Biochemist: This site on a DUF503 domain-containing protein mixes hydrophobic side chains with charged ones and an exposed strand. How does a minibinder cover the greasy parts while satisfying the polar groups?

The target is: MKKTFELTHPKIKIDRMVESVKHEVKKYLKRERNKTLPEGADYWDFDCKIGKSAQTADVIHVATISQQIDTLITEGVTSFYLEVLVKPAIRTFEEKE

The 88-residue starting binder is: GKKKIIKGLKKKASKILKKAKDEEIREMLNEILQVDDDDTLLILLLQAMSLKANAKEMSKKAYKKYSKEIDKLIAEAVKLIEEAEANQ

Co-folded model of the target and the binder:
């Protein structure tokens, strides 16, 4: 998952949109954790980034995604980038841009 | 009911997909088509708004190509949400 979420629409309250983002993330994590592991992997882990844009996104732990979203909303953010990349749990796996 | 409403929105997304050549746009449209019958219109709206934002970030050319049809999808999803809530 690499996408920018737009949270504002004149007719829909932002809290409803935020809850929908959290729901989508939860469903995504559940789906990825249930996928068949590649040879040499023990479990699925995740590399996560969040920020106002892909260029300014900071590395975060997957368990903090909901809290990090709430922090951005409190700061007045109305659009944000979320990256949640599944990786097999091995020392050599690395995401490159 | 709800199944039929979501199916109508998916037809609009499918129309855009037939014209889409950009791989990222196609991927996001396929996500919209995979929204199951238990998901809310709000999930469809969120995904359509995200599609517009990501098209804009890709390039001005991608945004111009898709924005009008994506705006129609967003507007219809909002209208259906408002209608469903007015009938509660």
């Amino acid at each position: 998952m690499k996408k920018t979420f737009e949270l504002t629409h004149p007719k829909i309250k932002i809290d409803r949109m935020v809850e929908s983002v959290k729901h989508e993330v939860k469903k995504y994590l559940k789906r990825e954790r249930n996928k068949t592991l590649p040879e040499g992997a023990d479990y699925w882990d995740f590399d996560c980034k969040i920020g106002k844009s892909a260029q300014t996104a900071d590395v975060i732990h997957v368990a903090t995604i909901s809290q990090q979203i709430d922090t951005l909303i409190t700061e007045g953010v109305t659009s944000f980038y979320l990256e949640v990349l599944v990786k097999p749990a091995i020392r050599t796996f690395e995401e490159k841009e | 009911g709800k199944k039929k409403i979501i199916k109508g929105l998916k037809k609009k997304a499918s129309k855009i997909l037939k014209k889409a050549k950009d791989e990222e746009i196609r991927e996001m449209l396929n996500e919209i088509l995979q929204v199951d019958d238990d998901d809310t219109l709000l999930i469809l709206l969120l995904q359509a708004m995200s599609l517009k934002a990501n098209a804009k970030e890709m390039s001005k050319k991608a945004y111009k190509k898709y924005s009008k049809e994506i705006d129609k999808l967003i507007a219809e999803a909002v209208k259906l949400i408002e209608e469903a809530e007015a009938n509660q």

Structural biologist: Its helix 3 lies across target F5, M17 and V21 and reaches the strand at target T4, while surrounding acidic residues pair with target K3, K11, R16 and K27. All structures and binding outcomes here are computed rather than measured, and may be mistaken.

Biochemist: Binder E24, in helix 2, has no steady target contact. So if I introduce E24→D, does binding go down?

Structural biologist: Yes, it is predicted to drop. Aspartate makes no steady contact either, and binder I43 leaves target S20. Aspartate's poorer fit in helices may be responsible.

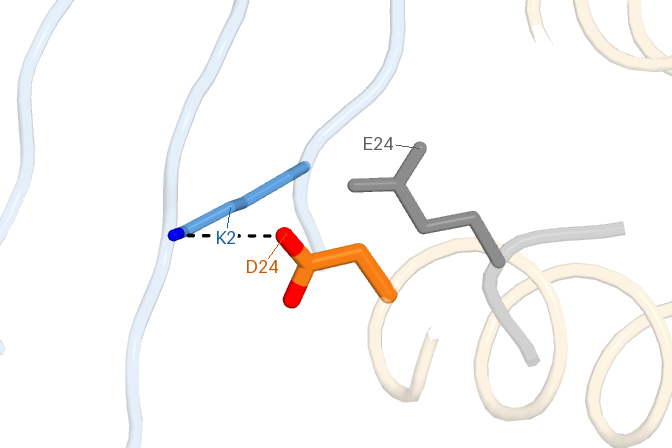
E24→D near target K2, with the old binder laid onto the new pose; the old side chain is gray, the new orange and target residues blue. These views use one predicted model apiece and draw its polar contacts as dashes; the text counts only contacts that most of the models share.

Biochemist: Binder N54, in helix 3, touches target K3 and T4 and hydrogen-bonds to the latter's backbone. Say what N54→L does to the interaction.

Structural biologist: It tightens the predicted interaction and becomes the running best. Yet leucine has no lasting contact, and binder E57 stops packing against target T4, so the contacts don't explain the gain.

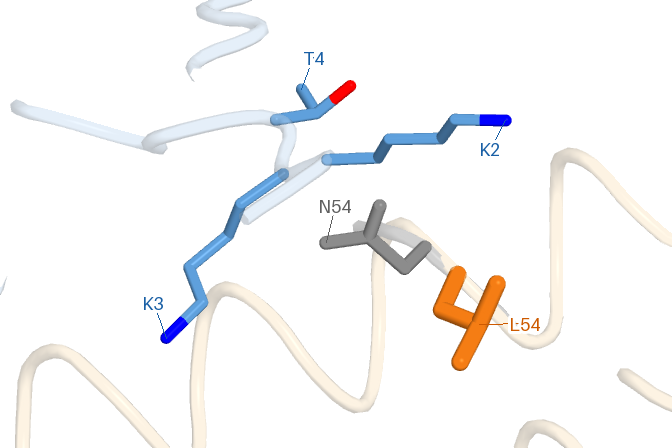
N54→L beside target K2, K3 and T4.

Biochemist: What would you expect from E24→D on this new background, where that glutamate still has no partner?

Structural biologist: Expect much weaker binding, likely. No contacts change, which again suggests an effect within the binder's helix.

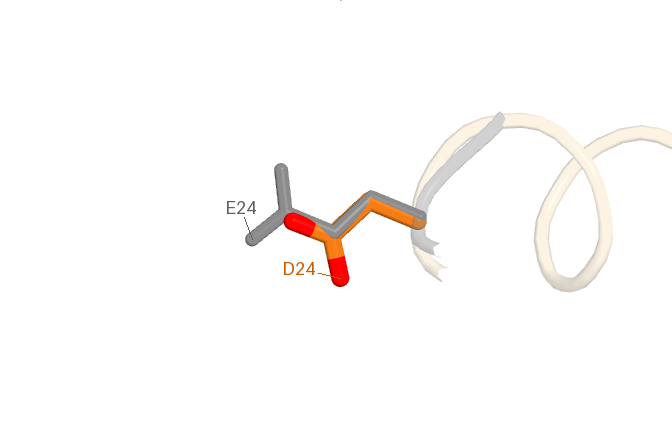
E24→D, with no target residue close enough to draw.

Biochemist: Binder A53, in helix 3, rests against target T4 and E6. Does A53→Q improve affinity?

Structural biologist: No, predicted affinity drops. Glutamine keeps only target T4, and binder S50 loses its hydrogen bond to that residue's backbone. The extra bulk may push the helix off the strand.

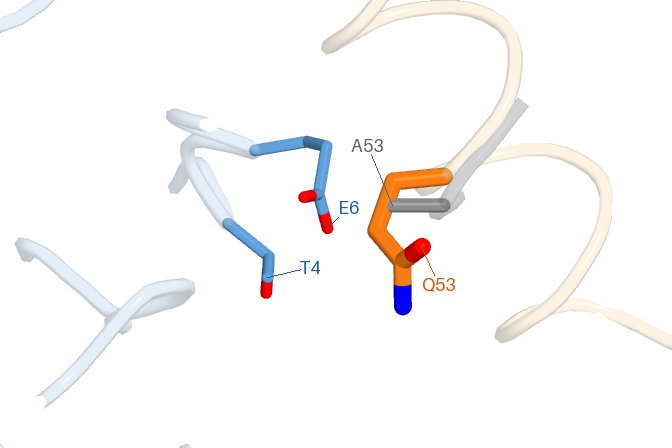
A53→Q beside target T4 and E6.

Biochemist: Binder Q47, in helix 3, grazes target E24, and binder E85, in helix 4, salt-bridges target R16. Identify the impact of Q47→H/E85→Y.

Structural biologist: Computed binding strength decreases sharply, and no reliable pose emerges. Losing the salt bridge is a plausible cause, but either change could contribute.

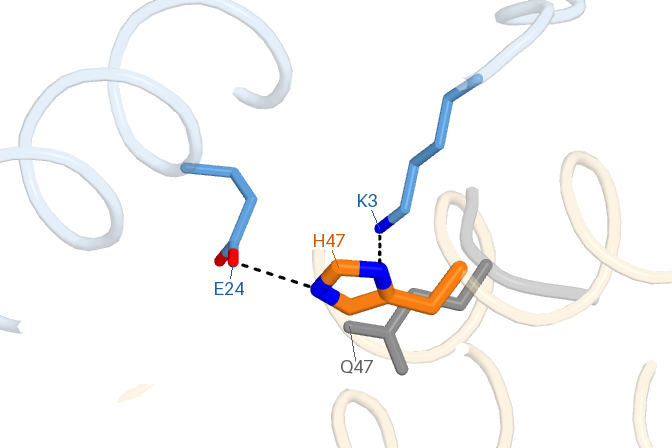
Q47→H beside target K3 and E24.

Biochemist: Binder L46, in helix 3, nestles among target F5, M17, S20 and V21. If I introduce L46→W/E85→W, again replacing target R16's partner, does binding go down?

Structural biologist: Yes, it drops steeply in the prediction, leaving the binder's placement uncertain. Tryptophan may overfill the hydrophobic patch, and it cannot replace glutamate's charge.

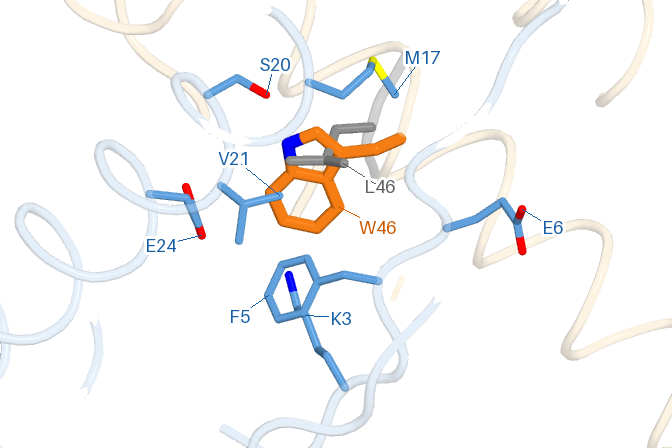
L46→W among target F5, M17, S20 and V21.

Biochemist: Binder L54 has no lasting target contact. Say what L54→D does.

Structural biologist: It greatly loosens the modelled interaction, with no trustworthy pose. Leucine may support helix 3 in a way that neither aspartate nor the original asparagine does.

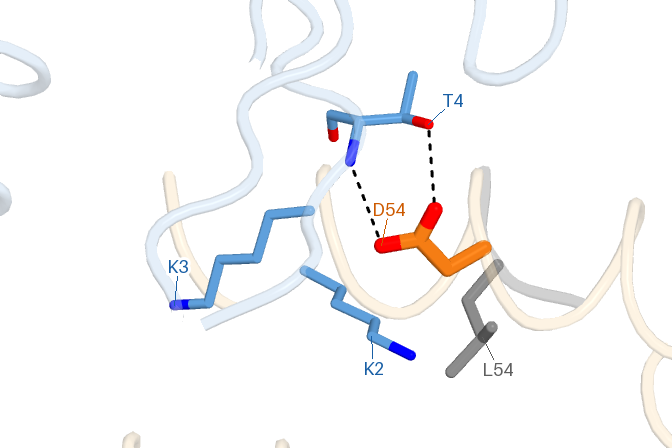
L54→D beside target K2, K3 and T4.

Biochemist: Binder L46 covers the hydrophobic patch, and M49, a turn along, touches target E6, H9 and M17. What would you expect from L46→I/M49→Y?

Structural biologist: Expect far weaker binding, probably. The pose is unresolved. Branching near the backbone and a rigid ring could each spoil the fit.

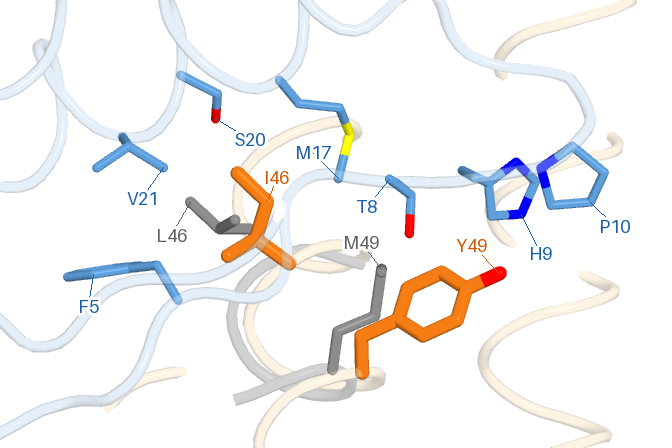
L46→I/M49→Y among target F5, H9, M17 and V21.

Biochemist: Binder M28, in helix 2, leans on target K3, while binder Q47 only brushes target E24. Does M28→N/Q47→K improve affinity?

Structural biologist: Yes, predicted affinity improves, and both changes join the running best. Asparagine hydrogen-bonds to target K3, and lysine salt-bridges target E24 despite lying near target K3. Binder I43 gains packing on target E24, and binder E57 regains it on target T4. The new polar pairs may outweigh two costs: binder D36 loses target K27, and binder D39 approaches the like-charged target E24.

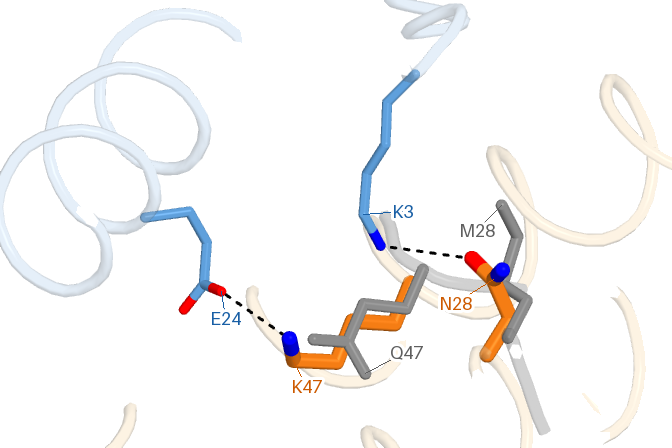
M28→N/Q47→K beside target K3 and E24.

Biochemist: Binder D39, in a loop, salt-bridges target K27, and binder E57, in helix 3, touches and hydrogen-bonds to target T4. Identify the impact of D39→E/E57→I.

Structural biologist: Predicted binding strength decreases greatly. Glutamate hardly reaches target K27, isoleucine finds no partner, and binder S50 and A53 lose target T4. Both ends of the interface seem to loosen.

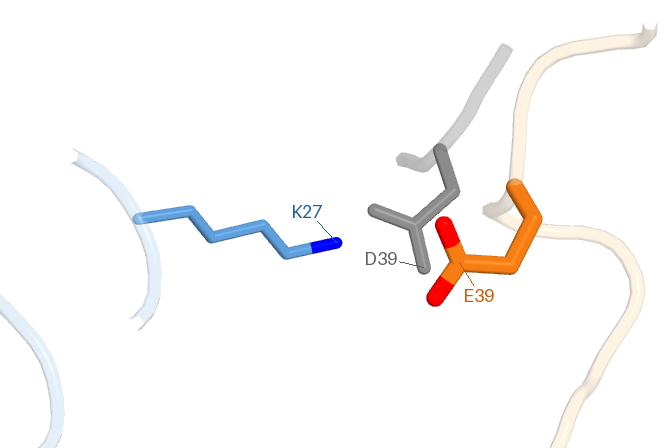
D39→E near target K27, with the old binder laid onto the new pose.

Biochemist: Binder K12, in helix 1, makes no stable target contact. If I introduce K12→L, does binding go down?

Structural biologist: Yes, a large drop is predicted. Leucine also stays unengaged, but binder L46 loses target F5, and binder S50 and A53 lose target T4. The effect is presumably indirect, perhaps through altered helix packing.

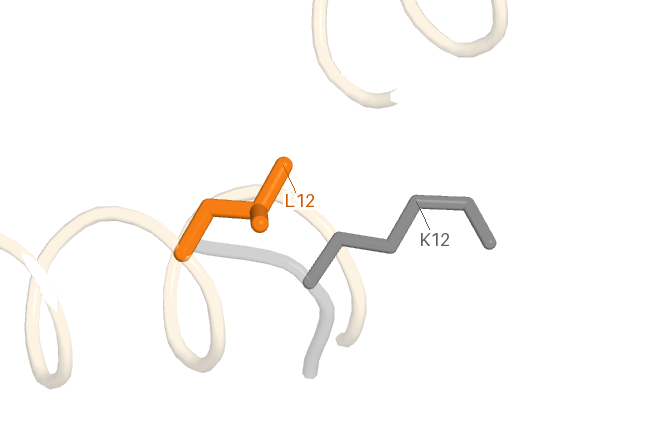
K12→L, with the old binder laid onto the new pose and no target residue close enough to draw.

Biochemist: Binder D39 pairs with target K27, and binder I43, in helix 3, contacts target S20, H23 and E24. Say what D39→T/I43→Q does.

Structural biologist: It loosens the computed interaction severely. Threonine loses the salt bridge, and glutamine only skims target S20 and H23. Binder E31 gains a bridge to target R31, but helix 3 loses contacts with target T4, F5 and H9, suggesting a less snug seat.

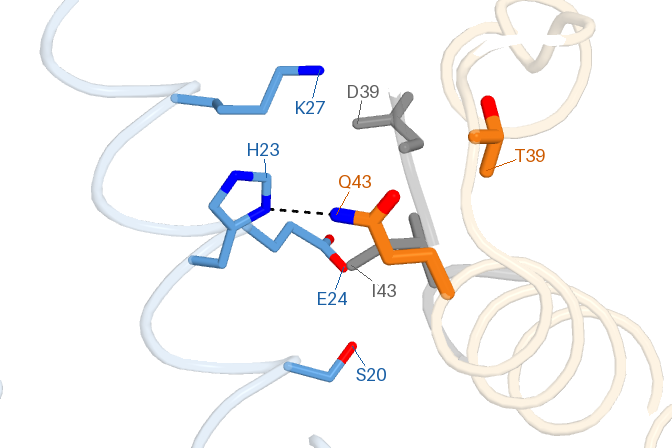
D39→T/I43→Q beside target S20, H23, E24 and K27.

Biochemist: Binder L54 still lacks a steady partner. What would you expect from L54→D on the present running best?

Structural biologist: Expect much weaker binding again. Aspartate gains no contact, while binder L46, M49 and S50 lose target F5, H9 and T4, respectively. That fits a disturbed helix 3.

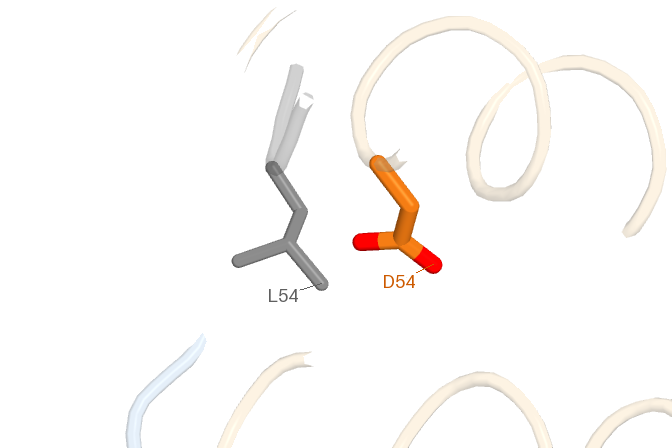
L54→D, with no target residue near enough to show.

Biochemist: Binder D39 bridges to target K27, and binder E82, in helix 4, to target K11. Does D39→N/E82→D improve affinity?

Structural biologist: No, modelled affinity drops. The shorter acid keeps its bridge, but asparagine has no steady contact, so the lost charge is the likelier cause. Binder A53 also loses target E6.

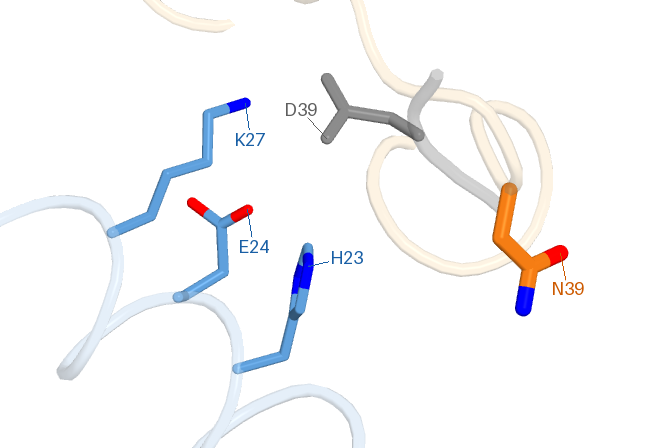
D39→N beside target H23, E24 and K27.

Biochemist: Binder M49 lies against target E6, H9 and M17. Identify the impact of M49→Y alone.

Structural biologist: Predicted binding strength decreases sharply, with no dependable pose. Tyrosine suffices to do the damage here, probably because this spot needs a slender, flexible chain.

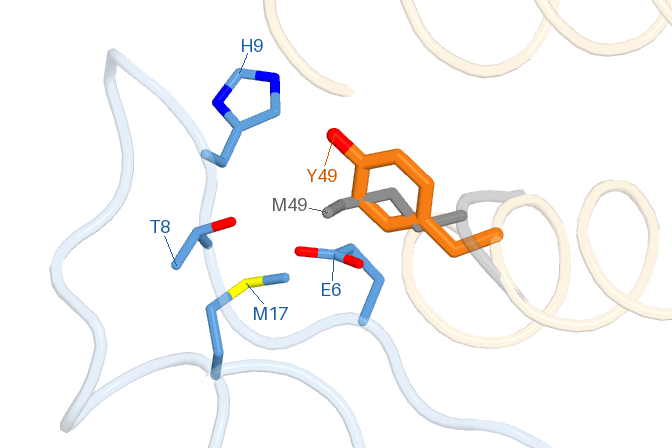
M49→Y among target E6, T8, H9 and M17.

Biochemist: If I introduce M49→D/E57→K, replacing that same methionine and a hydrogen-bond partner of target T4, does binding go down?

Structural biologist: Yes, it is predicted to fall a long way, and the pose is uncertain. Aspartate would put charge against target M17 and near target E6, which is probably costly, though the lysine may also hurt.

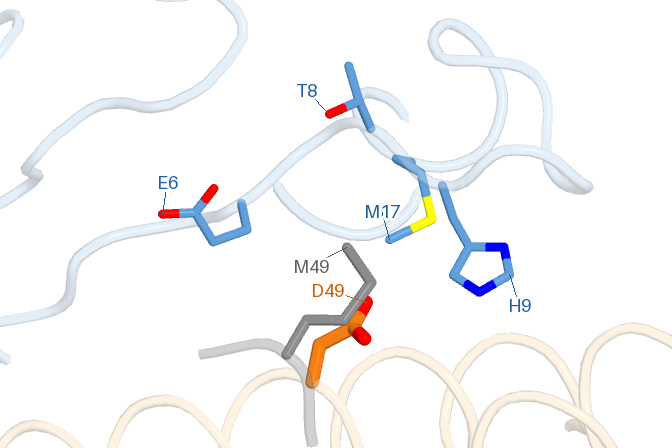
M49→D among target E6, T8, H9 and M17, with the variant laid onto the earlier design's pose.

Biochemist: Binder Q34, in helix 2, has no regular target contact, while binder I43 touches target S20, H23 and E24. Say what Q34→N/I43→A does.

Structural biologist: It tightens the predicted interaction, and this variant becomes the running best. Asparagine remains unpaired, alanine touches only target E24, and binder D36 recovers its bridge to target K27. A smaller side chain may let the loop settle, though neither change is isolated.

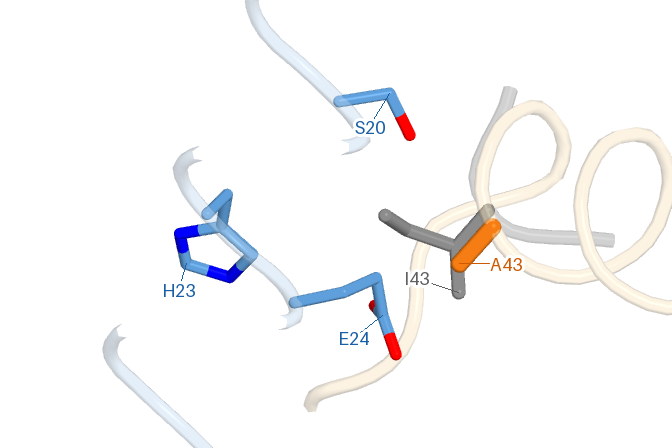
I43→A beside target S20, H23 and E24.

Biochemist: Binder E31, in helix 2, salt-bridges target K3, and binder D39 still pairs with target K27. What would you expect from E31→D/D39→N?

Structural biologist: Expect far weaker binding, likely. Aspartate keeps target K3, but asparagine loses target K27, and binder A43 leaves target E24. The missing loop charge is again suspect, although aspartate could also weaken helix 2.

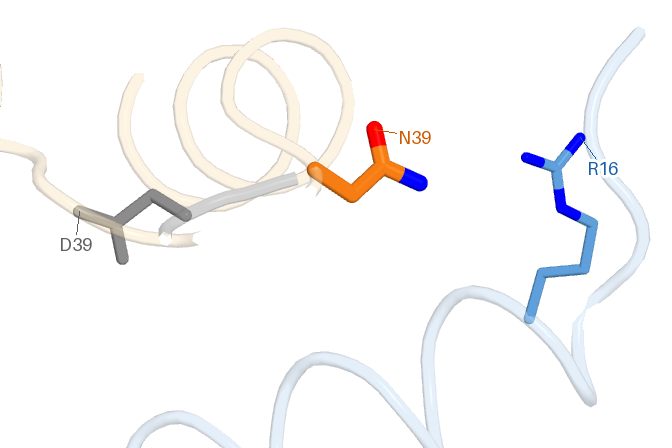
D39→N with target R16, the old binder laid onto the new pose.

Biochemist: Which design comes out best overall?

Structural biologist: The one carrying M28→N/Q34→N/I43→A/Q47→K/N54→L. It is predicted to bind far better than the start, with a confidently modelled interface.

Its sequence is: GKKKIIKGLKKKASKILKKAKDEEIRENLNEILNVDDDDTLLALLLKAMSLKALAKEMSKKAYKKYSKEIDKLIAEAVKLIEEAEANQ

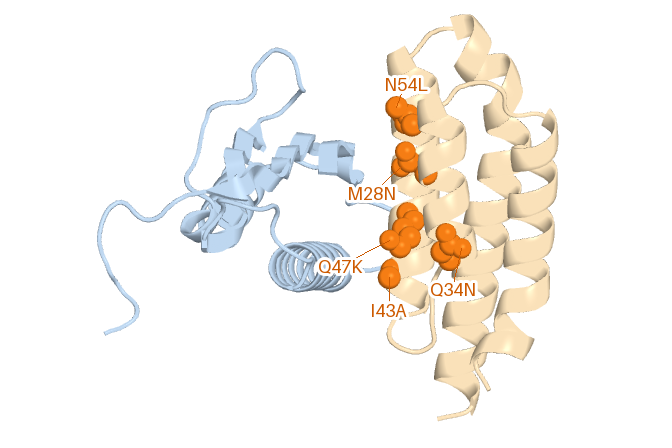
The whole final complex, with the target pale blue, the binder pale orange and side chains that differ from the start as orange spheres.

Biochemist: So what does this target want from a binder?

Structural biologist: The predictions favor a hydrophobic face on helix 3, with binder L45, L46 and M49 covering target F5, I12, M17 and V21. Along the strand, they favor a small A53 between S50 and E57, both hydrogen-bonding to target T4. Around the rim they favor complementary charges: binder E31 for target K3, D36 and D39 for target K27, K47 for target E24, E82 for target K11, and E85 for target R16. Binder N28, A43 and K47 appear helpful, though their support comes from paired changes, as does that for D39.

They disfavor tyrosine at binder position 49, glutamine at 53 and, less certainly, replacing L46 or breaking the rim's salt bridges. Even without steady target contacts, binder K12, E24 and L54 are worth keeping, and aspartate is best avoided at the latter two.